Side-chain replacements in a nanobody designed against a ferric uptake regulation protein

A surface that mixes hydrophobic side chains with charged groups and exposed backbone poses a double problem: a binder must cover the nonpolar parts closely while leaving the polar ones with partners or access to water. The site considered here, on the ferric uptake regulation protein from Alphaproteobacteria, is such a surface, assembled from helices, strands and loops. The binder is a nanobody (VHH). All structures are computed models, and the effects on binding are predictions that have not been tested by experiment.

Target sequence: MQADVLAVLQRRGAPMSAYEVLDQLRDGNPRLAPPTIYRALAALIESGSVHRLESLKAFVACRGERHRHVPIFSICEECGTVEEAVSRRITNELSRIAGQSGFAPVRHVIEVHGQCARCESKEAPA

Starting nanobody sequence: EVQLVESGGGVVQPGGSLRLSCAASGFKISNYILFWYRQAAGIERELIASILGLVYTAYVDSVKGRFTISRDNSENTMYLQMNSLRAEDTGLYYCAAEDIRSEGLFDPDYWGQGTLVTVSS

Computed backbone of the complex, before any changes:
Amino acid sequence: MQADVLAVLQRRGAPMSAYEVLDQLRDGNPRLAPPTIYRALAALIESGSVHRLESLKAFVACRGERHRHVPIFSICEECGTVEEAVSRRITNELSRIAGQSGFAPVRHVIEVHGQCARCESKEAPA
Amino acid sequence: EVQLVESGGGVVQPGGSLRLSCAASGFKISNYILFWYRQAAGIERELIASILGLVYTAYVDSVKGRFTISRDNSENTMYLQMNSLRAEDTGLYYCAAEDIRSEGLFDPDYWGQGTLVTVSS
């Protein structure tokens, strides 16, 4: 089941809700139940194969980094394209700022909402 | 009081159109995944459309290309535009909302009472 969920997310290339994942997998398994999906998603998140986009309650497959870099997601509010980037400078700066108060970061969630270049150029021609 | 209230149901001929509204009170829909469910007589309630954020929409195959879900966060209202209606679209239509911030999945926090759509053929 985990492999099937991961494959759906990889094939989509865009955020999917748990409802959409279940719907797509039911094409091949009409009896598939919701608890099976949420357990698979939880396991995939724990293993680092899937990210939960906290601002959307949606899921994307991780690209798999050799070095454990924190992903930075850019989410276009017009077309829904999600881009993933990494930056050691941003991660280091966040840890430095948090460390000024003695805070010990254990997890980063970096989600940026805005407009992608494609959508921005479409609005400009007015 | 927290409520979801559907409106816009009615009787329509096959091929016709209806626009359903789901107005929320007592909470802001911007923090929620929103859904439309329908229930035909003798059948379990089925999810037919969902909207995540502003643009992440999903539909069951039976309504793709005919139904459009949307939301207007400033009016605290969700919509379902139903075109090319068929007799099999007859049923009670419910809106539902699930908190983005909660850990639960497949567990909408709020449900509407339903609005009846009848496609006479």

Residues are numbered sequentially along each chain, without an antibody numbering scheme. Each trial makes a replacement in the baseline, meaning the best design so far, and is compared with it.

Trial 1 makes the replacement F106I in CDR3, and the variant scores far below the baseline. The phenylalanine ring lies among target residues A18, Y19, L22, P34, I37 and Y38, all in helices, while its backbone forms a hydrogen bond with target Y19. With isoleucine, the nanobody cannot be placed reliably on the target. A smaller side chain that branches at the beta carbon probably cannot fill the space occupied by the flat ring. F106 is retained.

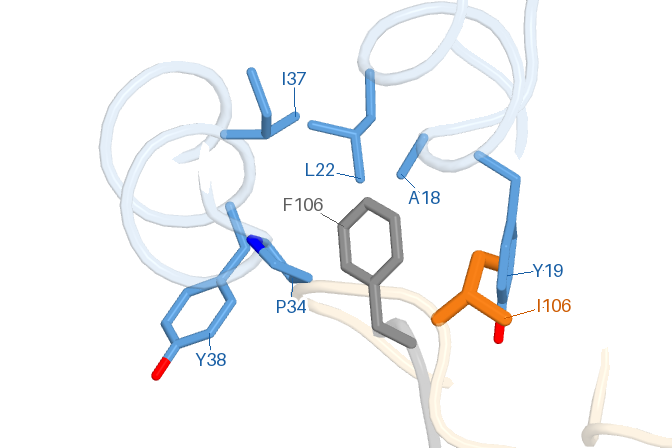
F106I, with the variant laid onto the earlier design's pose, showing the old side chain in gray, the new one in orange and target A18, Y19, L22, P34, I37 and Y38 in blue. Dashes in these pictures mark polar contacts in a single prediction; a bond that most other predictions lack is treated as absent in the text.

In trial 2, E98Q in CDR3 has a strongly negative predicted effect. The glutamate forms a salt bridge with target K57 and both rests against and hydrogen-bonds to target Y19. The glutamine variant gives no dependable model of the complex. Because glutamine has nearly the same shape and can still form hydrogen bonds, the loss of the negative charge is the likely cause. E98 stays.

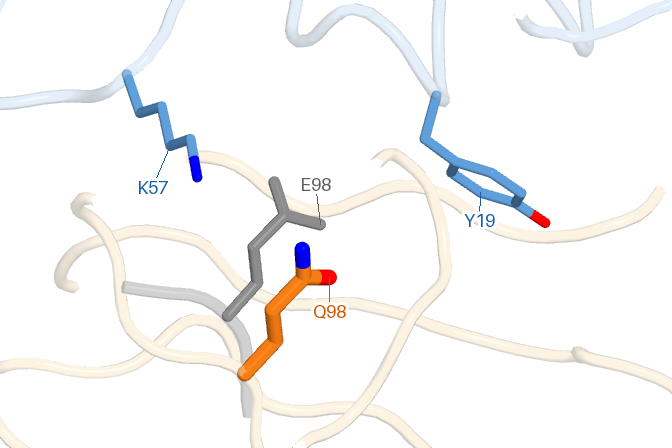
E98Q beside target Y19 and K57.

Trial 3, F35N in CDR1, scores about level with the baseline. Phenylalanine lies against target Y19, and asparagine keeps that contact while adding a hydrogen bond. Elsewhere, binder I33 and S50 come into contact with target Y19 and binder L52 with target S17, while the backbone of binder F106 loses its hydrogen bond to Y19. These changes may offset one another, which suggests that an aromatic ring is not essential here. The replacement is not carried forward.

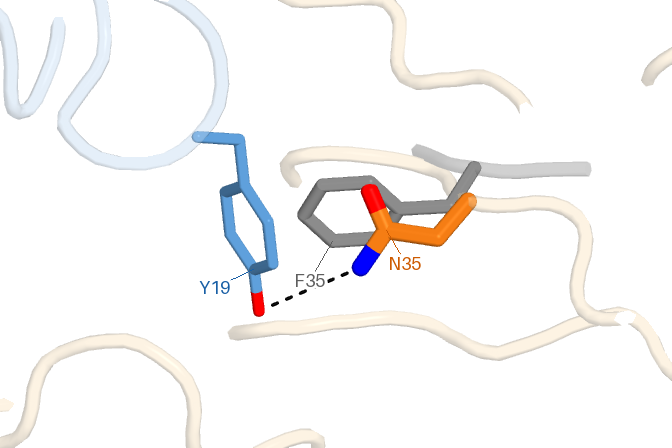
F35N beside target Y19.

Trial 4 introduces G53L in CDR2, and the result falls far below the baseline. The glycine has no persistent contact with the target, and the leucine variant has no reliable binding geometry, so contacts do not explain the loss. Glycine may permit a loop conformation that leucine disfavors, or there may be too little room for a large side chain. The baseline keeps G53.

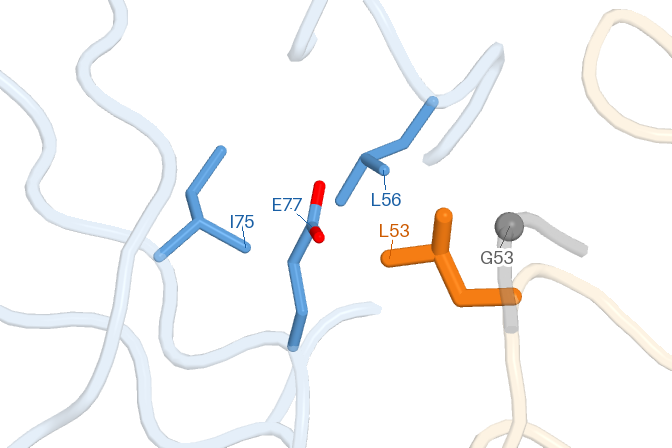
G53L with target L56, I75 and E77.

For P108I in CDR3, tested in trial 5, the predicted effect is large and positive. Proline and isoleucine each only graze target Y19, so direct contact does not account for the gain. The backbone of binder E103 acquires a hydrogen bond to target R52, while that of binder F106 loses its bond to target Y19. One possibility is that removing the constraint of the proline ring lets CDR3 settle more favorably on the target. P108I becomes part of the baseline.

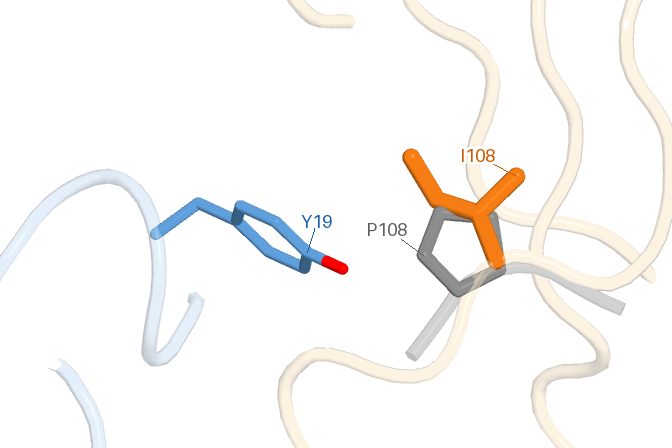
P108I beside target Y19.

Trial 6 tests L105I in CDR3, which scores below the baseline. Both isomers contact target A18, Y38, K57 and F59, so the identity of the neighbors does not explain the difference. Moving the branch closer to the backbone may worsen the fit against those same residues or restrict the loop. L105 is kept.

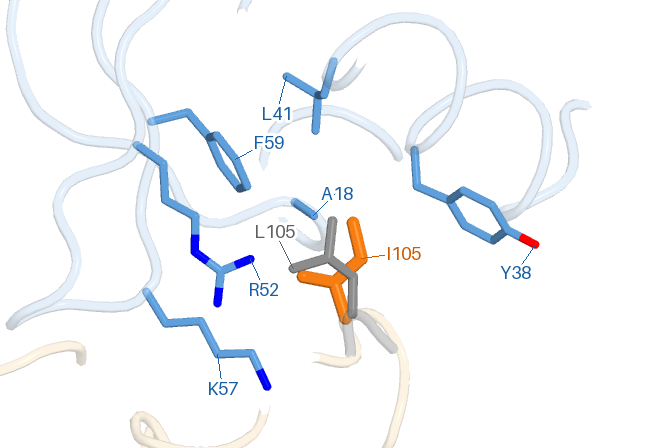
L105I among target A18, Y38, L41, R52, K57 and F59.

In trial 7, G104E in CDR3 leaves the prediction essentially unchanged. This position hydrogen-bonds to target K57 through its backbone, and glutamate preserves the bond without adding a contact. The new side chain probably points toward solvent, where its size and charge matter little. The baseline continues with glycine.

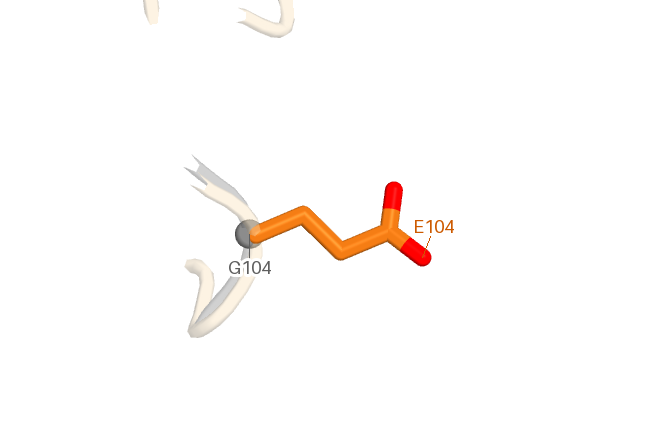
G104E, with no target residue close enough to be drawn.

Trial 8 makes F35V in CDR1, with a negative predicted effect. Valine still touches target Y19, as binder I33 and S50 now do, and binder K64 gains a salt bridge with target D23. However, the backbone of binder D107 loses its hydrogen bond to Y19. Small size alone is an unlikely explanation, since asparagine is tolerated in the starting design. Valine may suffer because it offers neither the broad face of phenylalanine nor the hydrogen bond of asparagine. F35 remains.

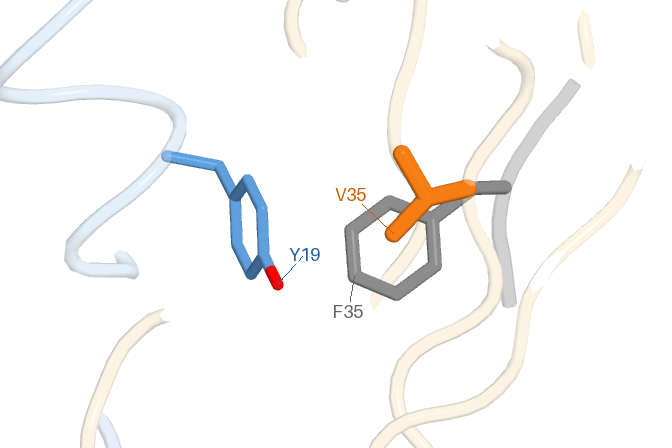
F35V beside target Y19.

Trial 9, A58Y in CDR2, scores above the baseline. Alanine contacts only target E20, whereas tyrosine extends along the same helix, lying against E20, D23 and Q24 and forming hydrogen bonds with D23 and Q24. The contact between binder framework residue L47 and target Y19 is lost. Tyrosine appears to suit this polar helix face by combining a ring that covers surface with a hydroxyl that can pair with carboxylate and amide groups. A58Y joins P108I in the baseline.

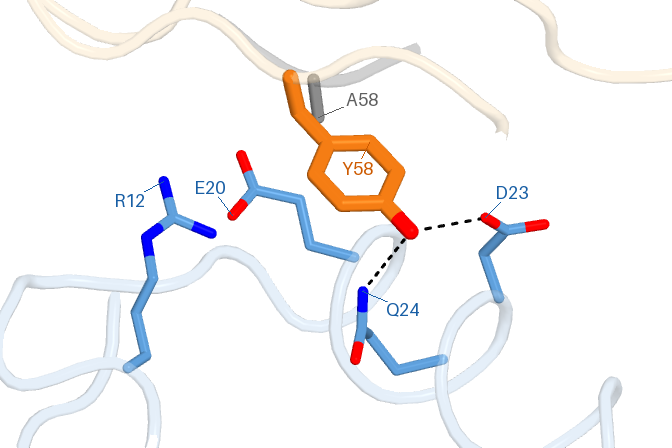
A58Y with target R12, E20, D23 and Q24.

The replacement in trial 10 is D107R in CDR3, and its predicted effect is about neutral. Aspartate and arginine make the same backbone hydrogen bond to target Y19. Tolerance of a full charge reversal suggests that this position contributes mainly through its main chain. D107 is left in place.

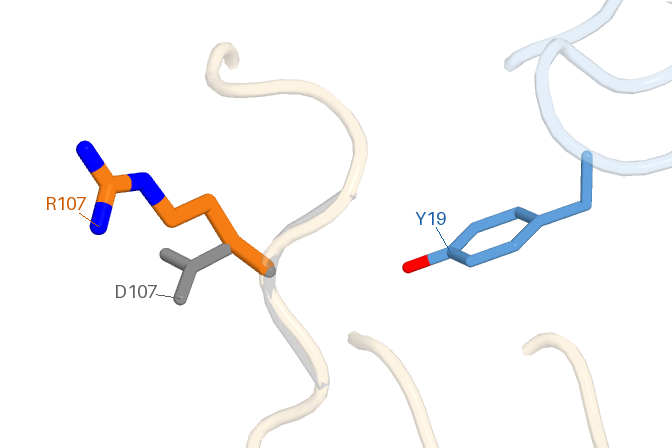
D107R beside target Y19.

Trial 11 introduces I108Y in CDR3, and the variant scores far below the baseline. In the current baseline the isoleucine rests against target Y19, but with tyrosine no trustworthy arrangement of the complex emerges. The long, rigid ring may be too bulky for the space beside Y19, or may disturb the neighboring part of CDR3. I108 is retained.

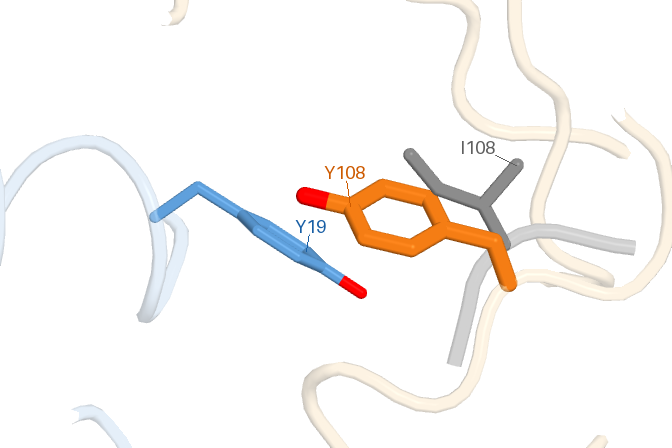
I108Y beside target Y19.

In trial 12, the predicted effect of F106Y in CDR3 is strongly negative. Tyrosine keeps the ring's contacts with target A18, Y19, L22, P34 and I37 and adds a hydrogen bond to the backbone of A18. Binder L47, V55 and Y56 gain contacts with target Y19, E77 and I75, respectively, and binder E103 no longer sits near the like charge of target E54, but binder L105 loses contact with target K57. Most of these changes look favorable and do not explain the outcome. The cost of burying a hydroxyl in a largely nonpolar pocket may outweigh them. The baseline is unchanged.

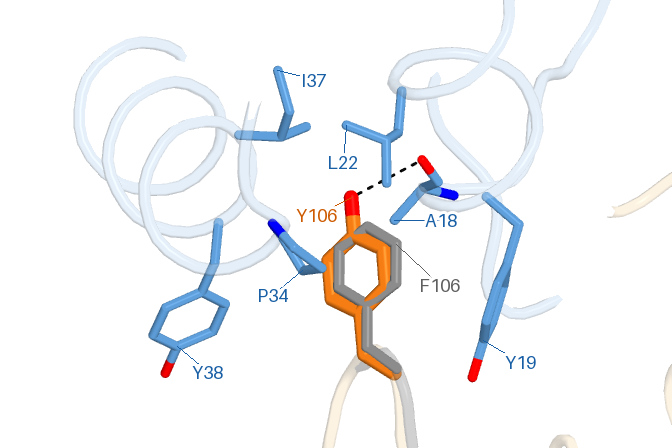
F106Y among target A18, Y19, L22, P34, I37 and Y38.

Trial 13 applies F35V to the baseline that now includes A58Y, and it scores below that baseline. Here valine has no lasting contact with the target, giving up the packing of phenylalanine against target Y19, while binder L47 gains a contact with target D23. Together with trial 8, this suggests that valine is a poor partner for Y19 whether or not it reaches it. F35 stays.

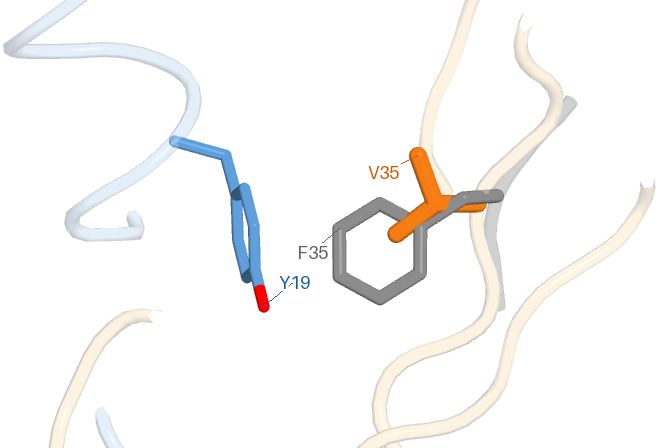
F35V shown with target Y19.

Trial 14 tests I108W in CDR3, for which the predicted effect is large and negative. Isoleucine sits against target Y19, whereas the tryptophan variant cannot be positioned with any certainty. Since tyrosine behaves similarly, the advantage of isoleucine over proline seems to require more than the removal of proline, probably a side chain of moderate size as well. The baseline keeps I108.

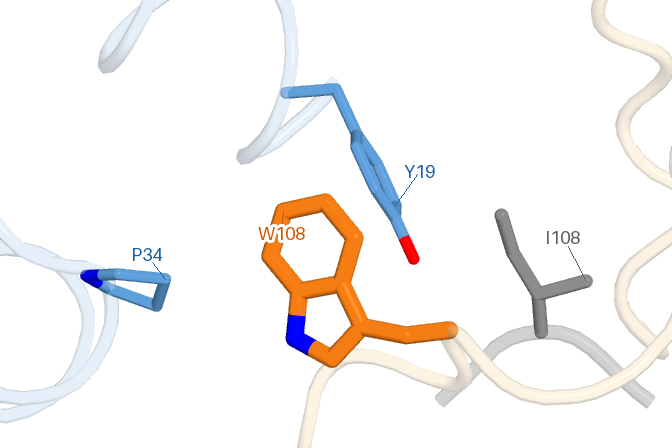
I108W, with the variant laid onto the earlier design's pose, near target Y19 and P34.

In trial 15, L52I in CDR2 scores above the baseline. Leucine contacts target L56 and target A58, while isoleucine contacts only L56, so added contacts cannot explain the gain. Beta branching may steady the local backbone or present a better-fitting surface to L56. The same exchange is unfavorable at binder position 105, which illustrates how much the choice between these isomers depends on the surroundings. L52I is carried forward with A58Y and P108I.

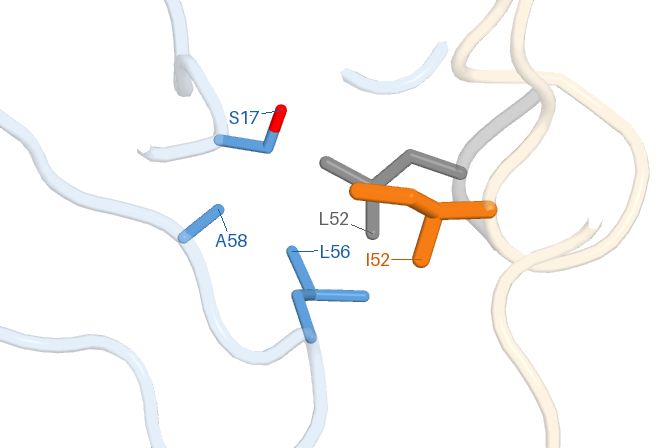
L52I with target S17, L56 and A58.

Trial 16 makes F106Y in the baseline containing L52I, and the result lies far below it. Tyrosine again hydrogen-bonds to the backbone of target A18. Its ring keeps target A18, Y19, L22 and P34 as neighbors but exchanges I37 for Y38, and its backbone forms hydrogen bonds with Y19 and Y38. Binder L47 gains contact with target Y19, binder Y58 loses its hydrogen bond to target Q24, and binder L105 again loses contact with target K57. That recurring loss suggests that the pocket accommodates the hydroxyl only at some cost to adjacent packing. F106 is retained.

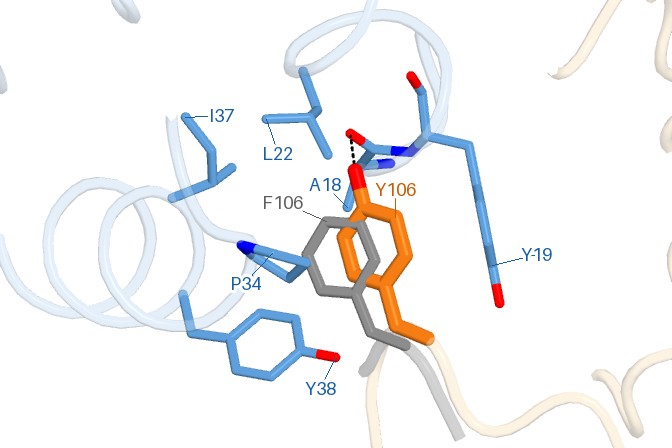
F106Y shown with target A18, Y19, L22, P34, I37 and Y38.

Trial 17, S50G in CDR2, has a negative predicted effect. Serine only brushes target E20, glycine makes no sustained target contact, and binder L47 comes to lie against target Y19. These small changes do not readily explain the result. Glycine may instead loosen the backbone that supports CDR2. S50 is kept.

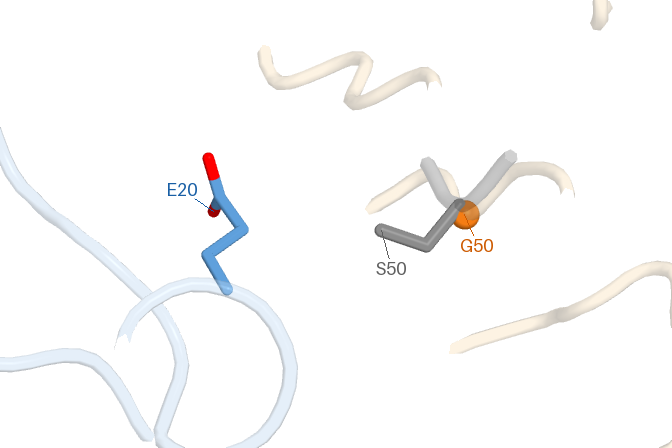
S50G near target E20.

The best design overall is the L52I/A58Y/P108I variant from trial 15. It scores far above the starting design, and its interface is modeled with confidence.

Final nanobody sequence: EVQLVESGGGVVQPGGSLRLSCAASGFKISNYILFWYRQAAGIERELIASIIGLVYTYYVDSVKGRFTISRDNSENTMYLQMNSLRAEDTGLYYCAAEDIRSEGLFDIDYWGQGTLVTVSS

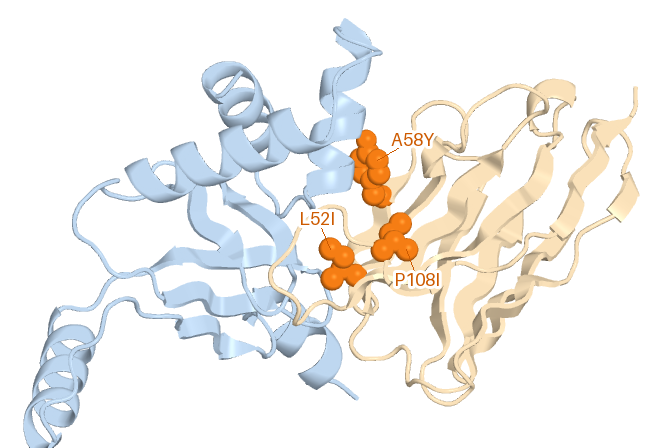
The whole final complex, with the target in pale blue, the binder in pale orange and the side chains of L52I/A58Y/P108I as orange spheres.

The predictions favor a binder whose CDR3 carries the interface around target Y19 and K57. They favor phenylalanine at binder position 106 for the pocket formed by target A18, Y19, L22, P34 and I37, leucine at 105 against target A18, Y38, K57 and F59, and a negatively charged glutamate at 98 to engage both Y19 and K57. At 108, the medium-sized aliphatic isoleucine is the best of the residues tried. Binder positions 99, 102, 103, 104 and 107 add backbone hydrogen bonds to target R52, K57 or Y19, and those tested, 104 and 107, each accept a very different side chain.

Outside CDR3, the models prefer isoleucine at binder position 52 against target L56, and tyrosine at 58, where it can reach and hydrogen-bond to target D23 and Q24. Binder position 35 is served by either a phenyl ring or a hydrogen-bonding amide beside target Y19. Binder I33, Y56 and I100 also pack against the target, but their preferences are untested.

The predictions disfavor isoleucine or tyrosine at binder position 106, a neutral amide at 98, large aromatic rings at 108 and leucine in place of G53, all strongly. They also disfavor beta-branched residues at 35 and 105 and glycine at 50. On this surface, an added hydrogen bond or contact appears to improve predicted binding only when the shape and polarity of the side chain also suit its surroundings.